The target is an FHA domain-containing protein from Acidimicrobiales, possibly just one domain of it. The binder is a 119-residue nanobody.

Target sequence: MPATYSVVVDRSVDLDEVELDDLGVEQRLSSSHALVRTELTQSELYHDIKWRLPDGTSLFVGRLADTPKMKGQRPGSVAWSRRHVTAQDQE

Starting nanobody: QVQLVESGGGLVQPGGSLRLSCAASGSDFSLFAAGWYRQAPGEQRESVASMTATGKALYADSVKGRFTISRDNAKNTVALQMNSLKPEDTAVYYCHALVIIGGRFQEYWGQGTQVTVSS

Folding the sequences together gives this model.
Amino acid sequence: MPATYSVVVDRSVDLDEVELDDLGVEQRLSSSHALVRTELTQSELYHDIKWRLPDGTSLFVGRLADTPKMKGQRPGSVAWSRRHVTAQDQE
Amino acid sequence: QVQLVESGGGLVQPGGSLRLSCAASGSDFSLFAAGWYRQAPGEQRESVASMTATGKALYADSVKGRFTISRDNAKNTVALQMNSLKPEDTAVYYCHALVIIGGRFQEYWGQGTQVTVSS
């Protein structure tokens, strides 16, 4: 099942220079932060993105459990997150 | 254990072509991503071309349009077709791979193969 992940890199790295569209659908929140909806597992997504980045780049990948709250992100980010993030609560 | 073995290096004139090959061997592993780095004397090692797990090819600007990376998952091989070679391409070329063994990601490097472009 696909899931949506928050992807964050070192502020010194311009994530806009890193292609992500082959991983699934994606939305850029800032130059260091993207959301990616993918069929890959979290570990696979982390390692594939790490492979694309310069050595030593800080990388965070985390699965979203619900539609995130955000302010001041790139245009369309709220709408995108409402379309592509579903509640992931489990009991 | 996984071993990476490079082949196909050599001496070639400017404008010539070479094909490098990297074979990954071992038991109970899968090849996740792979690529090629190079290092010239007195220089830092640099990425040349890589293939992501999804099959996306990435290239250094200096080799775009001249080099083509390809991968054969059935044979666990990664190849680099190098066309229109220039003296600046002279370096030791290293295969670099990310594999999955026992559910864990591990990186491996080959021993390198020399490419020399000289008139």

Numbering is sequential along each chain, not by an antibody scheme. The site is largely helical, with target Glu44, His47, Asp48, Lys50, Trp51 and Arg52 forming one surface and Glu19 and Asp22 nearby. All structures and changes in binding here are predictions, not measurements.

## Step 1: position 32

The CDR1 mutation p.Phe32Leu is predicted to be deleterious. The phenylalanine lies against target Glu44, His47 and Asp48, whereas the variant cannot be placed reliably. Leucine probably offers too little flat surface.

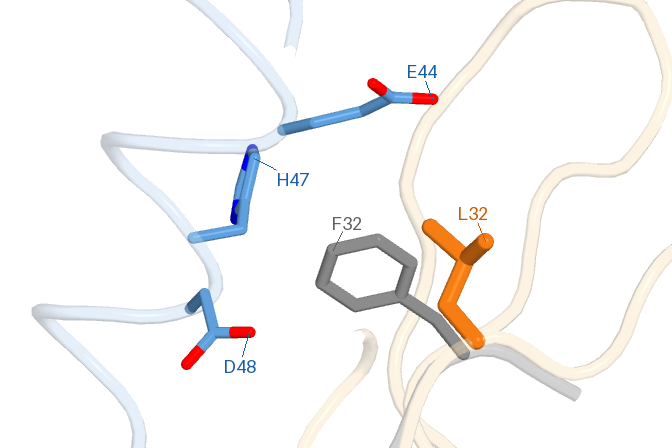
p.Phe32Leu beside target Glu44, His47 and Asp48, with the old side chain gray, the new one orange and target residues blue. Throughout, dashed lines are the polar contacts of just the one model drawn; the description keeps to bonds found in a majority of the models.

## Step 2: position 53

With p.Ala53Gly in CDR2, the modelled interaction gets stronger. The backbone hydrogen bond to target Asp48 survives, and binder Thr54 adds another. Losing the methyl may let the loop settle against the carboxylate. This becomes the parent sequence.

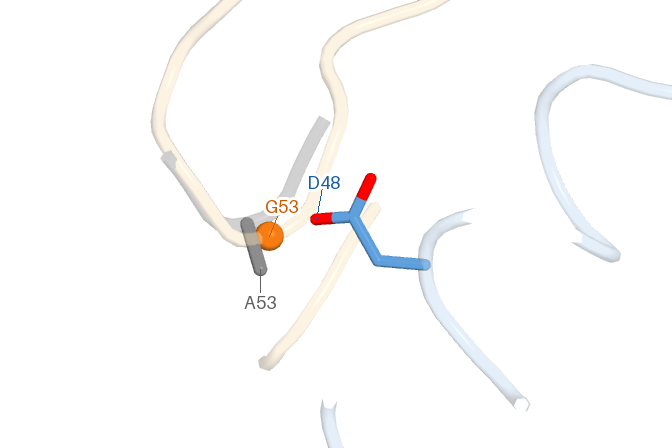
p.Ala53Gly beside target Asp48.

## Step 3: positions 53 and 56

Together, p.Gly53Arg and p.Lys56His are predicted to be strongly deleterious. Arginine reaches target Leu40 and forms a salt bridge with Asp48, but the backbone bonds from binder positions 53 and 54 disappear. Histidine still touches target Glu19, without lysine's salt bridge or Asp22 contact. Either mutation could be responsible.

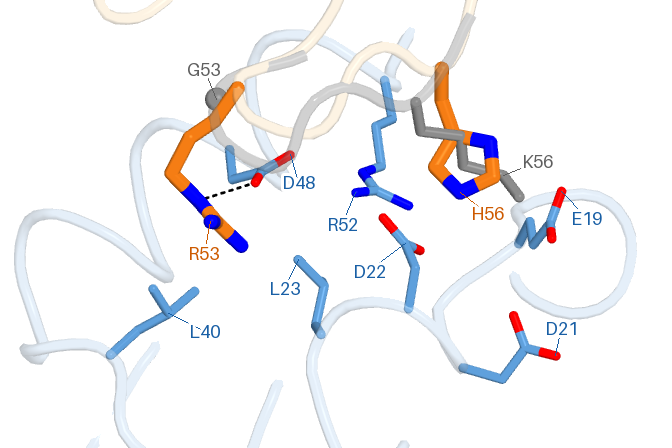
p.Gly53Arg and p.Lys56His near target Glu19, Asp22, Leu40 and Asp48.

## Step 4: position 56

p.Lys56Arg is predicted to be neutral, so the parent sequence stays. Arginine extends the salt bridging from target Glu19 to Asp21 and Asp22, but also approaches the positive Arg52. Repulsion may offset the gain.

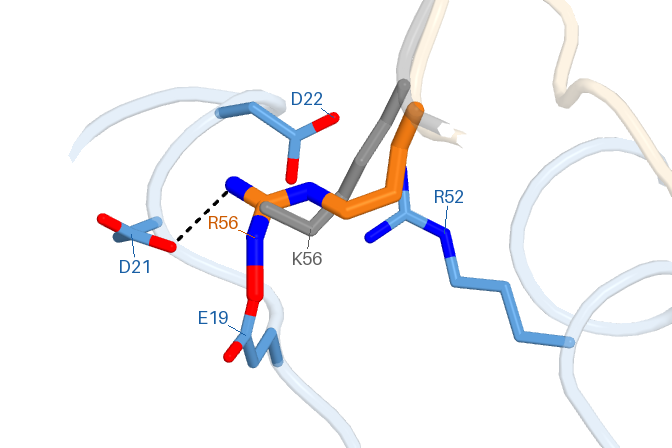
p.Lys56Arg among target Glu19, Asp21, Asp22 and Arg52.

## Step 5: position 98

The modelled interaction gets much weaker with p.Leu98Gln in CDR3. Leucine rests on target His47 and Trp51, and its replacement yields no dependable pose. A neutral amide may give up hydrophobic contact without enough in return.

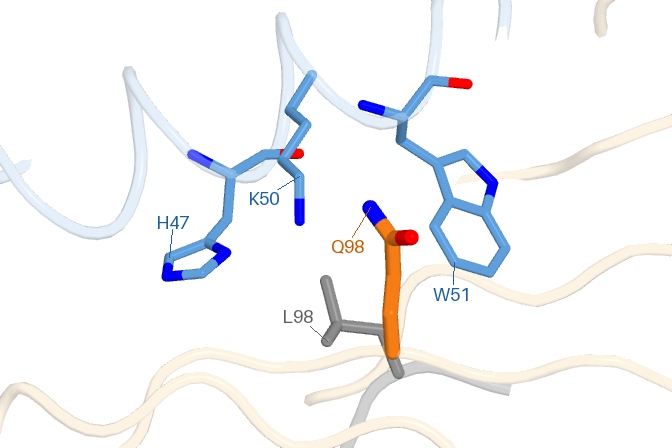
p.Leu98Gln overlaid on the earlier pose, with target His47, Lys50 and Trp51.

## Step 6: position 98

p.Leu98Glu is predicted to be beneficial and joins the parent sequence. Glutamate keeps contact with target His47 and Trp51, hydrogen-bonds to both and forms a salt bridge with Lys50. Binder Tyr37 and Thr52 also gain hydrogen bonds, to target Asp55 and Asp48 respectively. Since glutamine is nearly the same shape, charge is the likely difference.

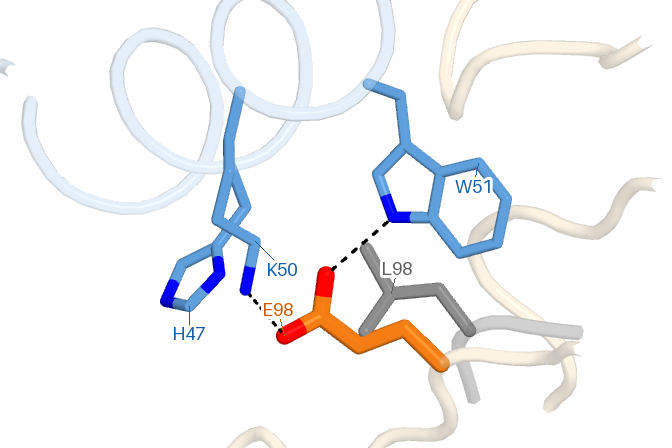
p.Leu98Glu with target His47, Lys50 and Trp51.

## Step 7: positions 56 and 102

Combining p.Lys56Leu with p.Gly102Arg makes the modelled interaction much weaker, and the pose becomes uncertain. Lys56, now lying against target Glu19 and Arg52, had supplied a salt bridge to Glu19, while Gly102 in CDR3 had no persistent contact. Lost charge pairing or altered loop geometry could matter, but this step cannot separate them.

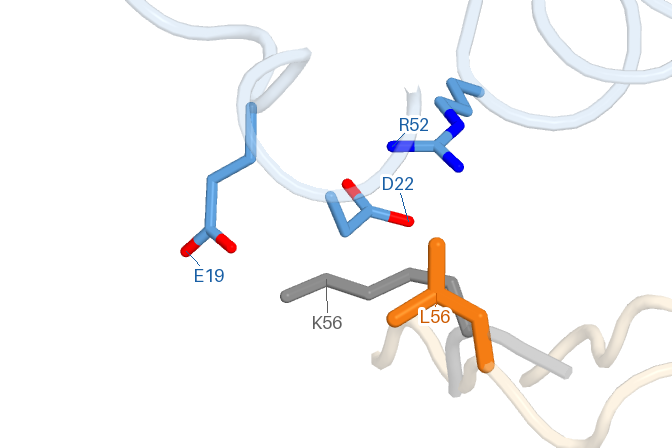
p.Lys56Leu overlaid on the earlier pose, with target Glu19, Asp22 and Arg52.

## Step 8: position 105

In CDR3, p.Phe105Arg is predicted to be highly deleterious. The ring covers target Ser43, Glu44 and His47, and with arginine no convincing complex emerges. Despite the nearby acid, this patch seems to prefer an aromatic face to a flexible cation.

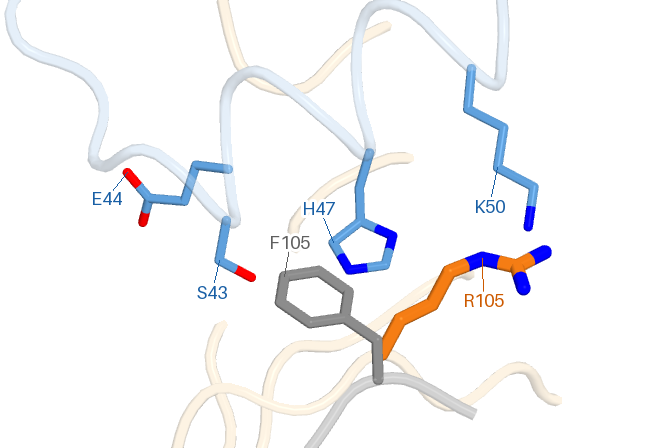
p.Phe105Arg near target Ser43, Glu44, His47 and Lys50.

## Step 9: position 98

p.Glu98Ile weakens the modelled interaction. Isoleucine retains contact with target Trp51 but loses His47, both hydrogen bonds and the Lys50 salt bridge. Binder Ser50 gains a bond to Trp51, evidently too little to compensate, as Tyr37 and Thr52 also lose theirs.

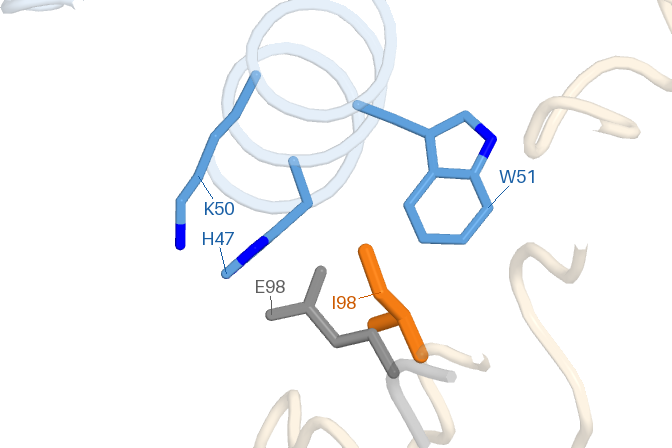
p.Glu98Ile with target His47, Lys50 and Trp51.

## Step 10: position 35

A strongly deleterious effect is predicted for p.Gly35Pro, at the end of CDR1. Glycine only grazes target Trp51 and proline packs against it, so the contacts do not explain the loss. Proline may distort the nanobody's backbone.

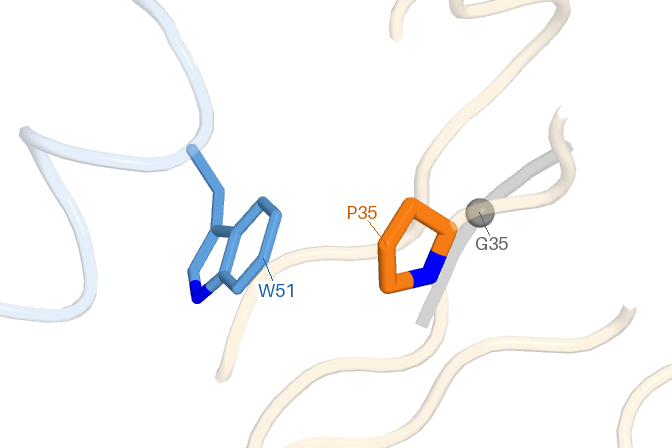
p.Gly35Pro beside target Trp51.

## Step 11: position 52

With p.Thr52Lys in CDR2, the modelled interaction gets far weaker. Lysine lies against target Trp51 and Arg52 but gives up threonine's hydrogen bond to Asp48. Binder Thr54 loses its hold on Asp48 and Leu23 too, suggesting that the long side chain displaces the loop.

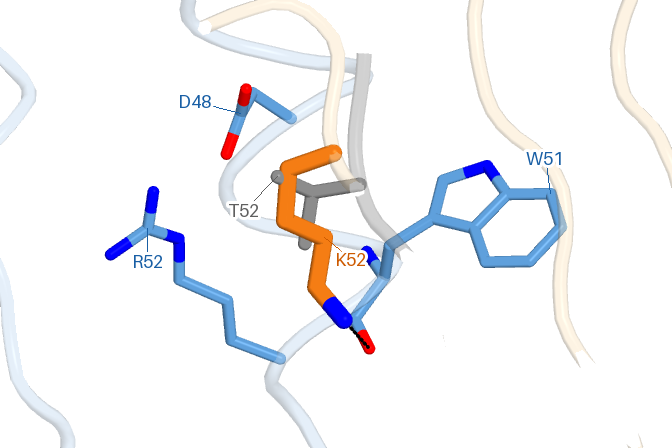
p.Thr52Lys with target Asp48, Trp51 and Arg52.

## Step 12: positions 32 and 35

The pair p.Phe32Tyr and p.Gly35Ser is predicted to be very deleterious. Tyrosine hydrogen-bonds to the backbone of target Glu44 but loses contact with Asp48. Serine presses against target Trp51, while binder Ser50 loses touch with it. Both may disturb a close fit, though neither is tested alone.

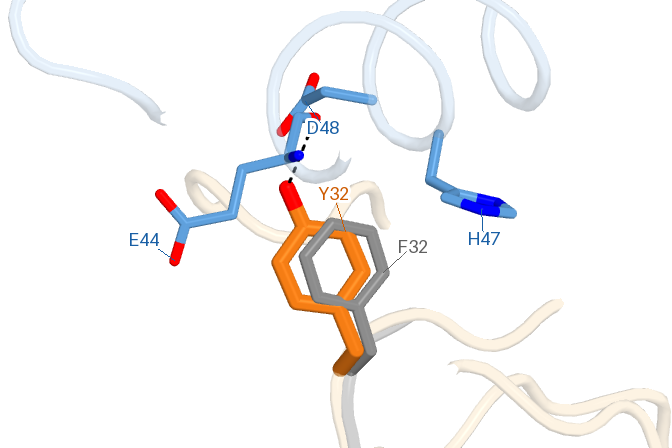
p.Phe32Tyr with target Glu44, His47 and Asp48.

## Step 13: position 107

p.Glu107Asp in CDR3 leaves the modelled interaction about the same and is not kept. The shorter acid hardly reaches target Lys50, so the original salt bridge appears to contribute little.

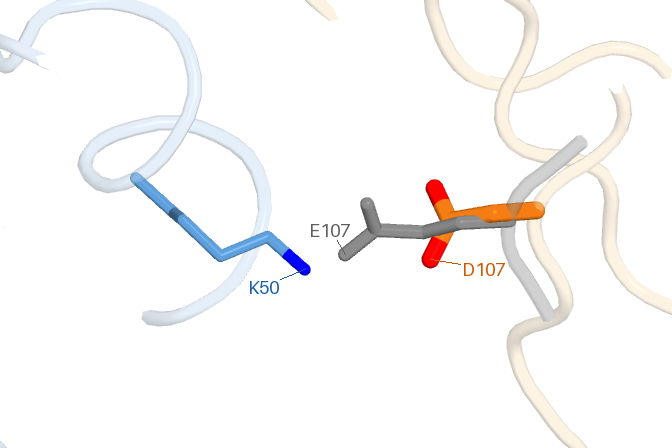
p.Glu107Asp near target Lys50.

## Step 14: position 105

The modelled interaction weakens sharply with p.Phe105Leu. As with arginine, removing the ring from target Ser43, Glu44 and His47 leaves no trustworthy pose. Hydrophobicity alone seems insufficient here.

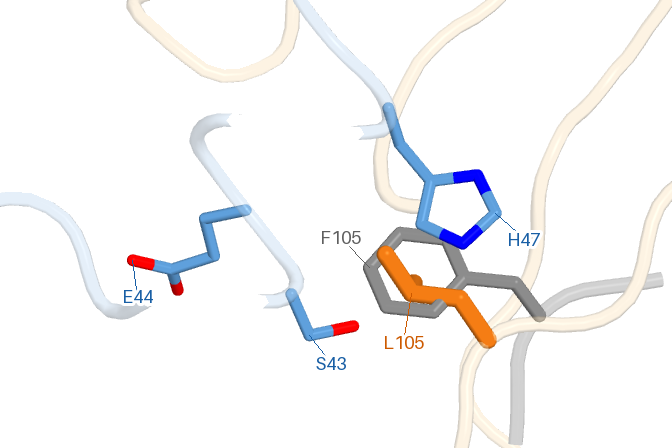
p.Phe105Leu near target Ser43, Glu44 and His47.

## Step 15: positions 56 and 98

Made together, p.Lys56His and p.Glu98Asp are predicted to be neutral, and the parent sequence stands. Histidine touches target Glu19 and Arg52 but forms no salt bridge. Aspartate packs less against target His47 yet preserves the bonds to His47, Trp51 and Lys50. Barring compensation between the two, either acid serves at 98 and lysine is dispensable at 56.

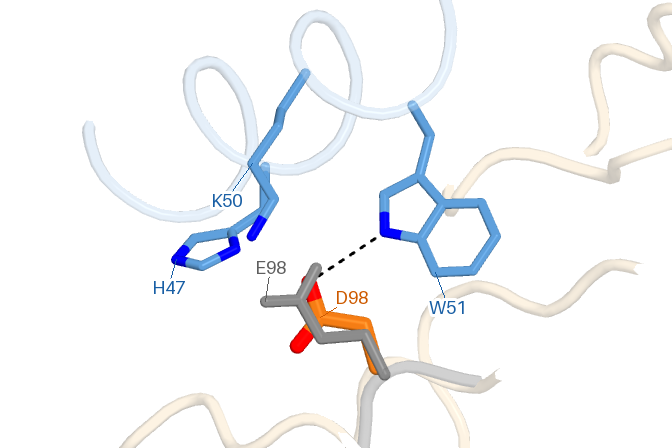
p.Glu98Asp with target His47, Lys50 and Trp51.

## Step 16: position 98

For p.Glu98Trp, the prediction is strongly deleterious, with no reliable placement on the target. The indole cannot reproduce the carboxylate's bonds to target His47, Lys50 and Trp51, and is probably too bulky.

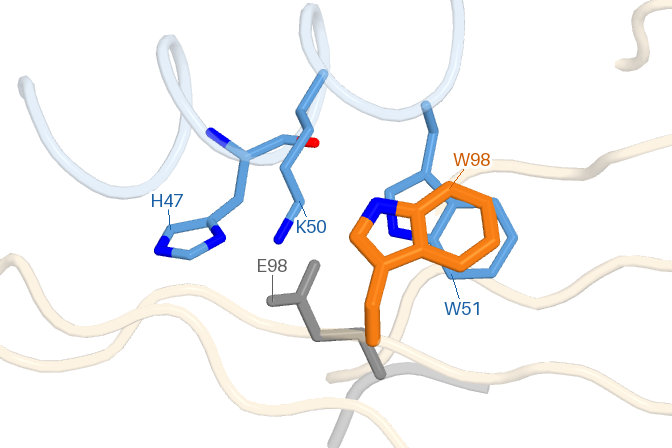
p.Glu98Trp overlaid on the earlier pose, with target His47, Lys50 and Trp51.

## Step 17: positions 34 and 98

Pairing p.Ala34Ile with p.Glu98Ile makes the modelled interaction weaker. Position 34 in CDR1 only brushes target Trp51 with either side chain. The other contacts change as they do with p.Glu98Ile alone, so the missing carboxylate probably explains the result.

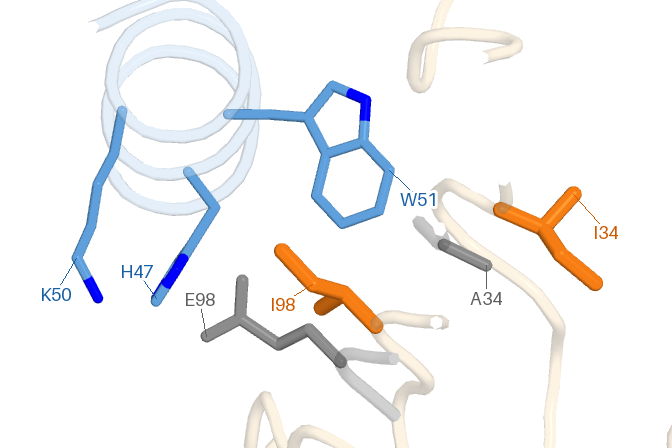
p.Ala34Ile and p.Glu98Ile with target His47, Lys50 and Trp51.

## Step 18: positions 31 and 56

Jointly, p.Leu31Ile and p.Lys56Leu are predicted to be beneficial, and both are kept. Position 31 in CDR1 makes no lasting contact before or after. Leu56 touches target Glu19 but gives up the salt bridge and the Arg52 contact, and binder Thr52 and Thr54 lose some packing. The contacts do not explain the gain, and neither mutation can take sole credit. Leucine is evidently tolerated here, which casts suspicion on p.Gly102Arg in step 7.

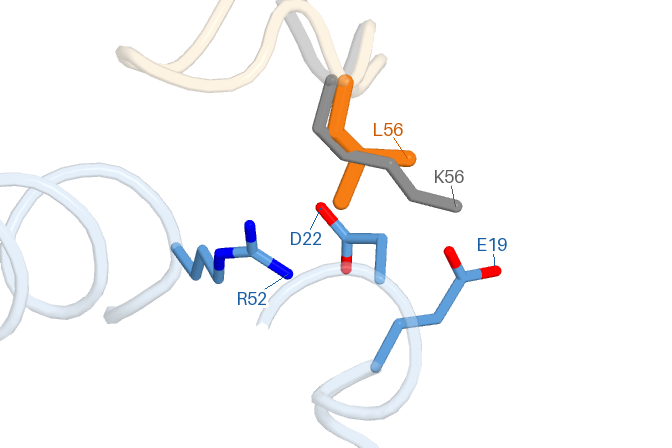
p.Lys56Leu with target Glu19, Asp22 and Arg52.

## The resulting design

The best design carries p.Leu31Ile, p.Ala53Gly, p.Lys56Leu and p.Leu98Glu. Its modelled interaction is much stronger than that of the starting nanobody, and its interface is predicted with confidence.

Final sequence: QVQLVESGGGLVQPGGSLRLSCAASGSDFSIFAAGWYRQAPGEQRESVASMTGTGLALYADSVKGRFTISRDNAKNTVALQMNSLKPEDTAVYYCHAEVIIGGRFQEYWGQGTQVTVSS

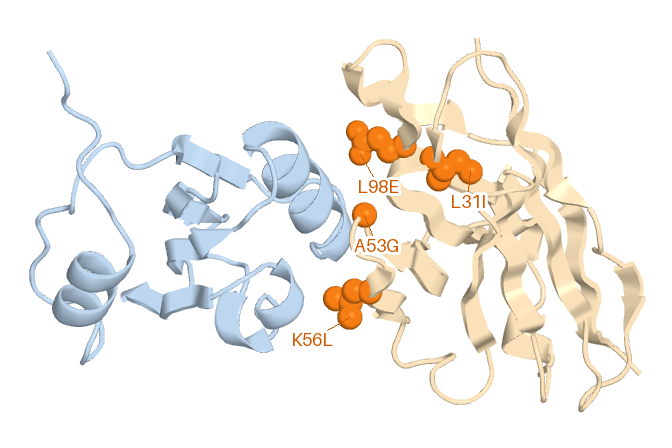
The whole final complex, with the target pale blue, the binder pale orange and side chains that differ from the start as orange spheres.

The predictions favor an acid at binder position 98, where it engages target His47, Lys50 and Trp51 together. Glutamate is best supported and aspartate appears tolerated, while glutamine and tryptophan fare particularly badly. They also favor phenylalanine at 32 and 105, covering the target helix from Ser43 to Asp48, where leucine is a poor substitute at either position.

In CDR2, they favor small residues, with Thr52, Gly53 and Thr54 hydrogen-bonding to target Asp48. Binder Ala33, Ser50 and His96 pack around target Trp51, and framework Tyr37 bonds to Asp55, though these are not tested by mutation. Position 35 is best left as glycine. Salt bridges from 56 and 107 appear optional, and added positive charge is best avoided, since no new lysine or arginine yields a variant predicted to bind better.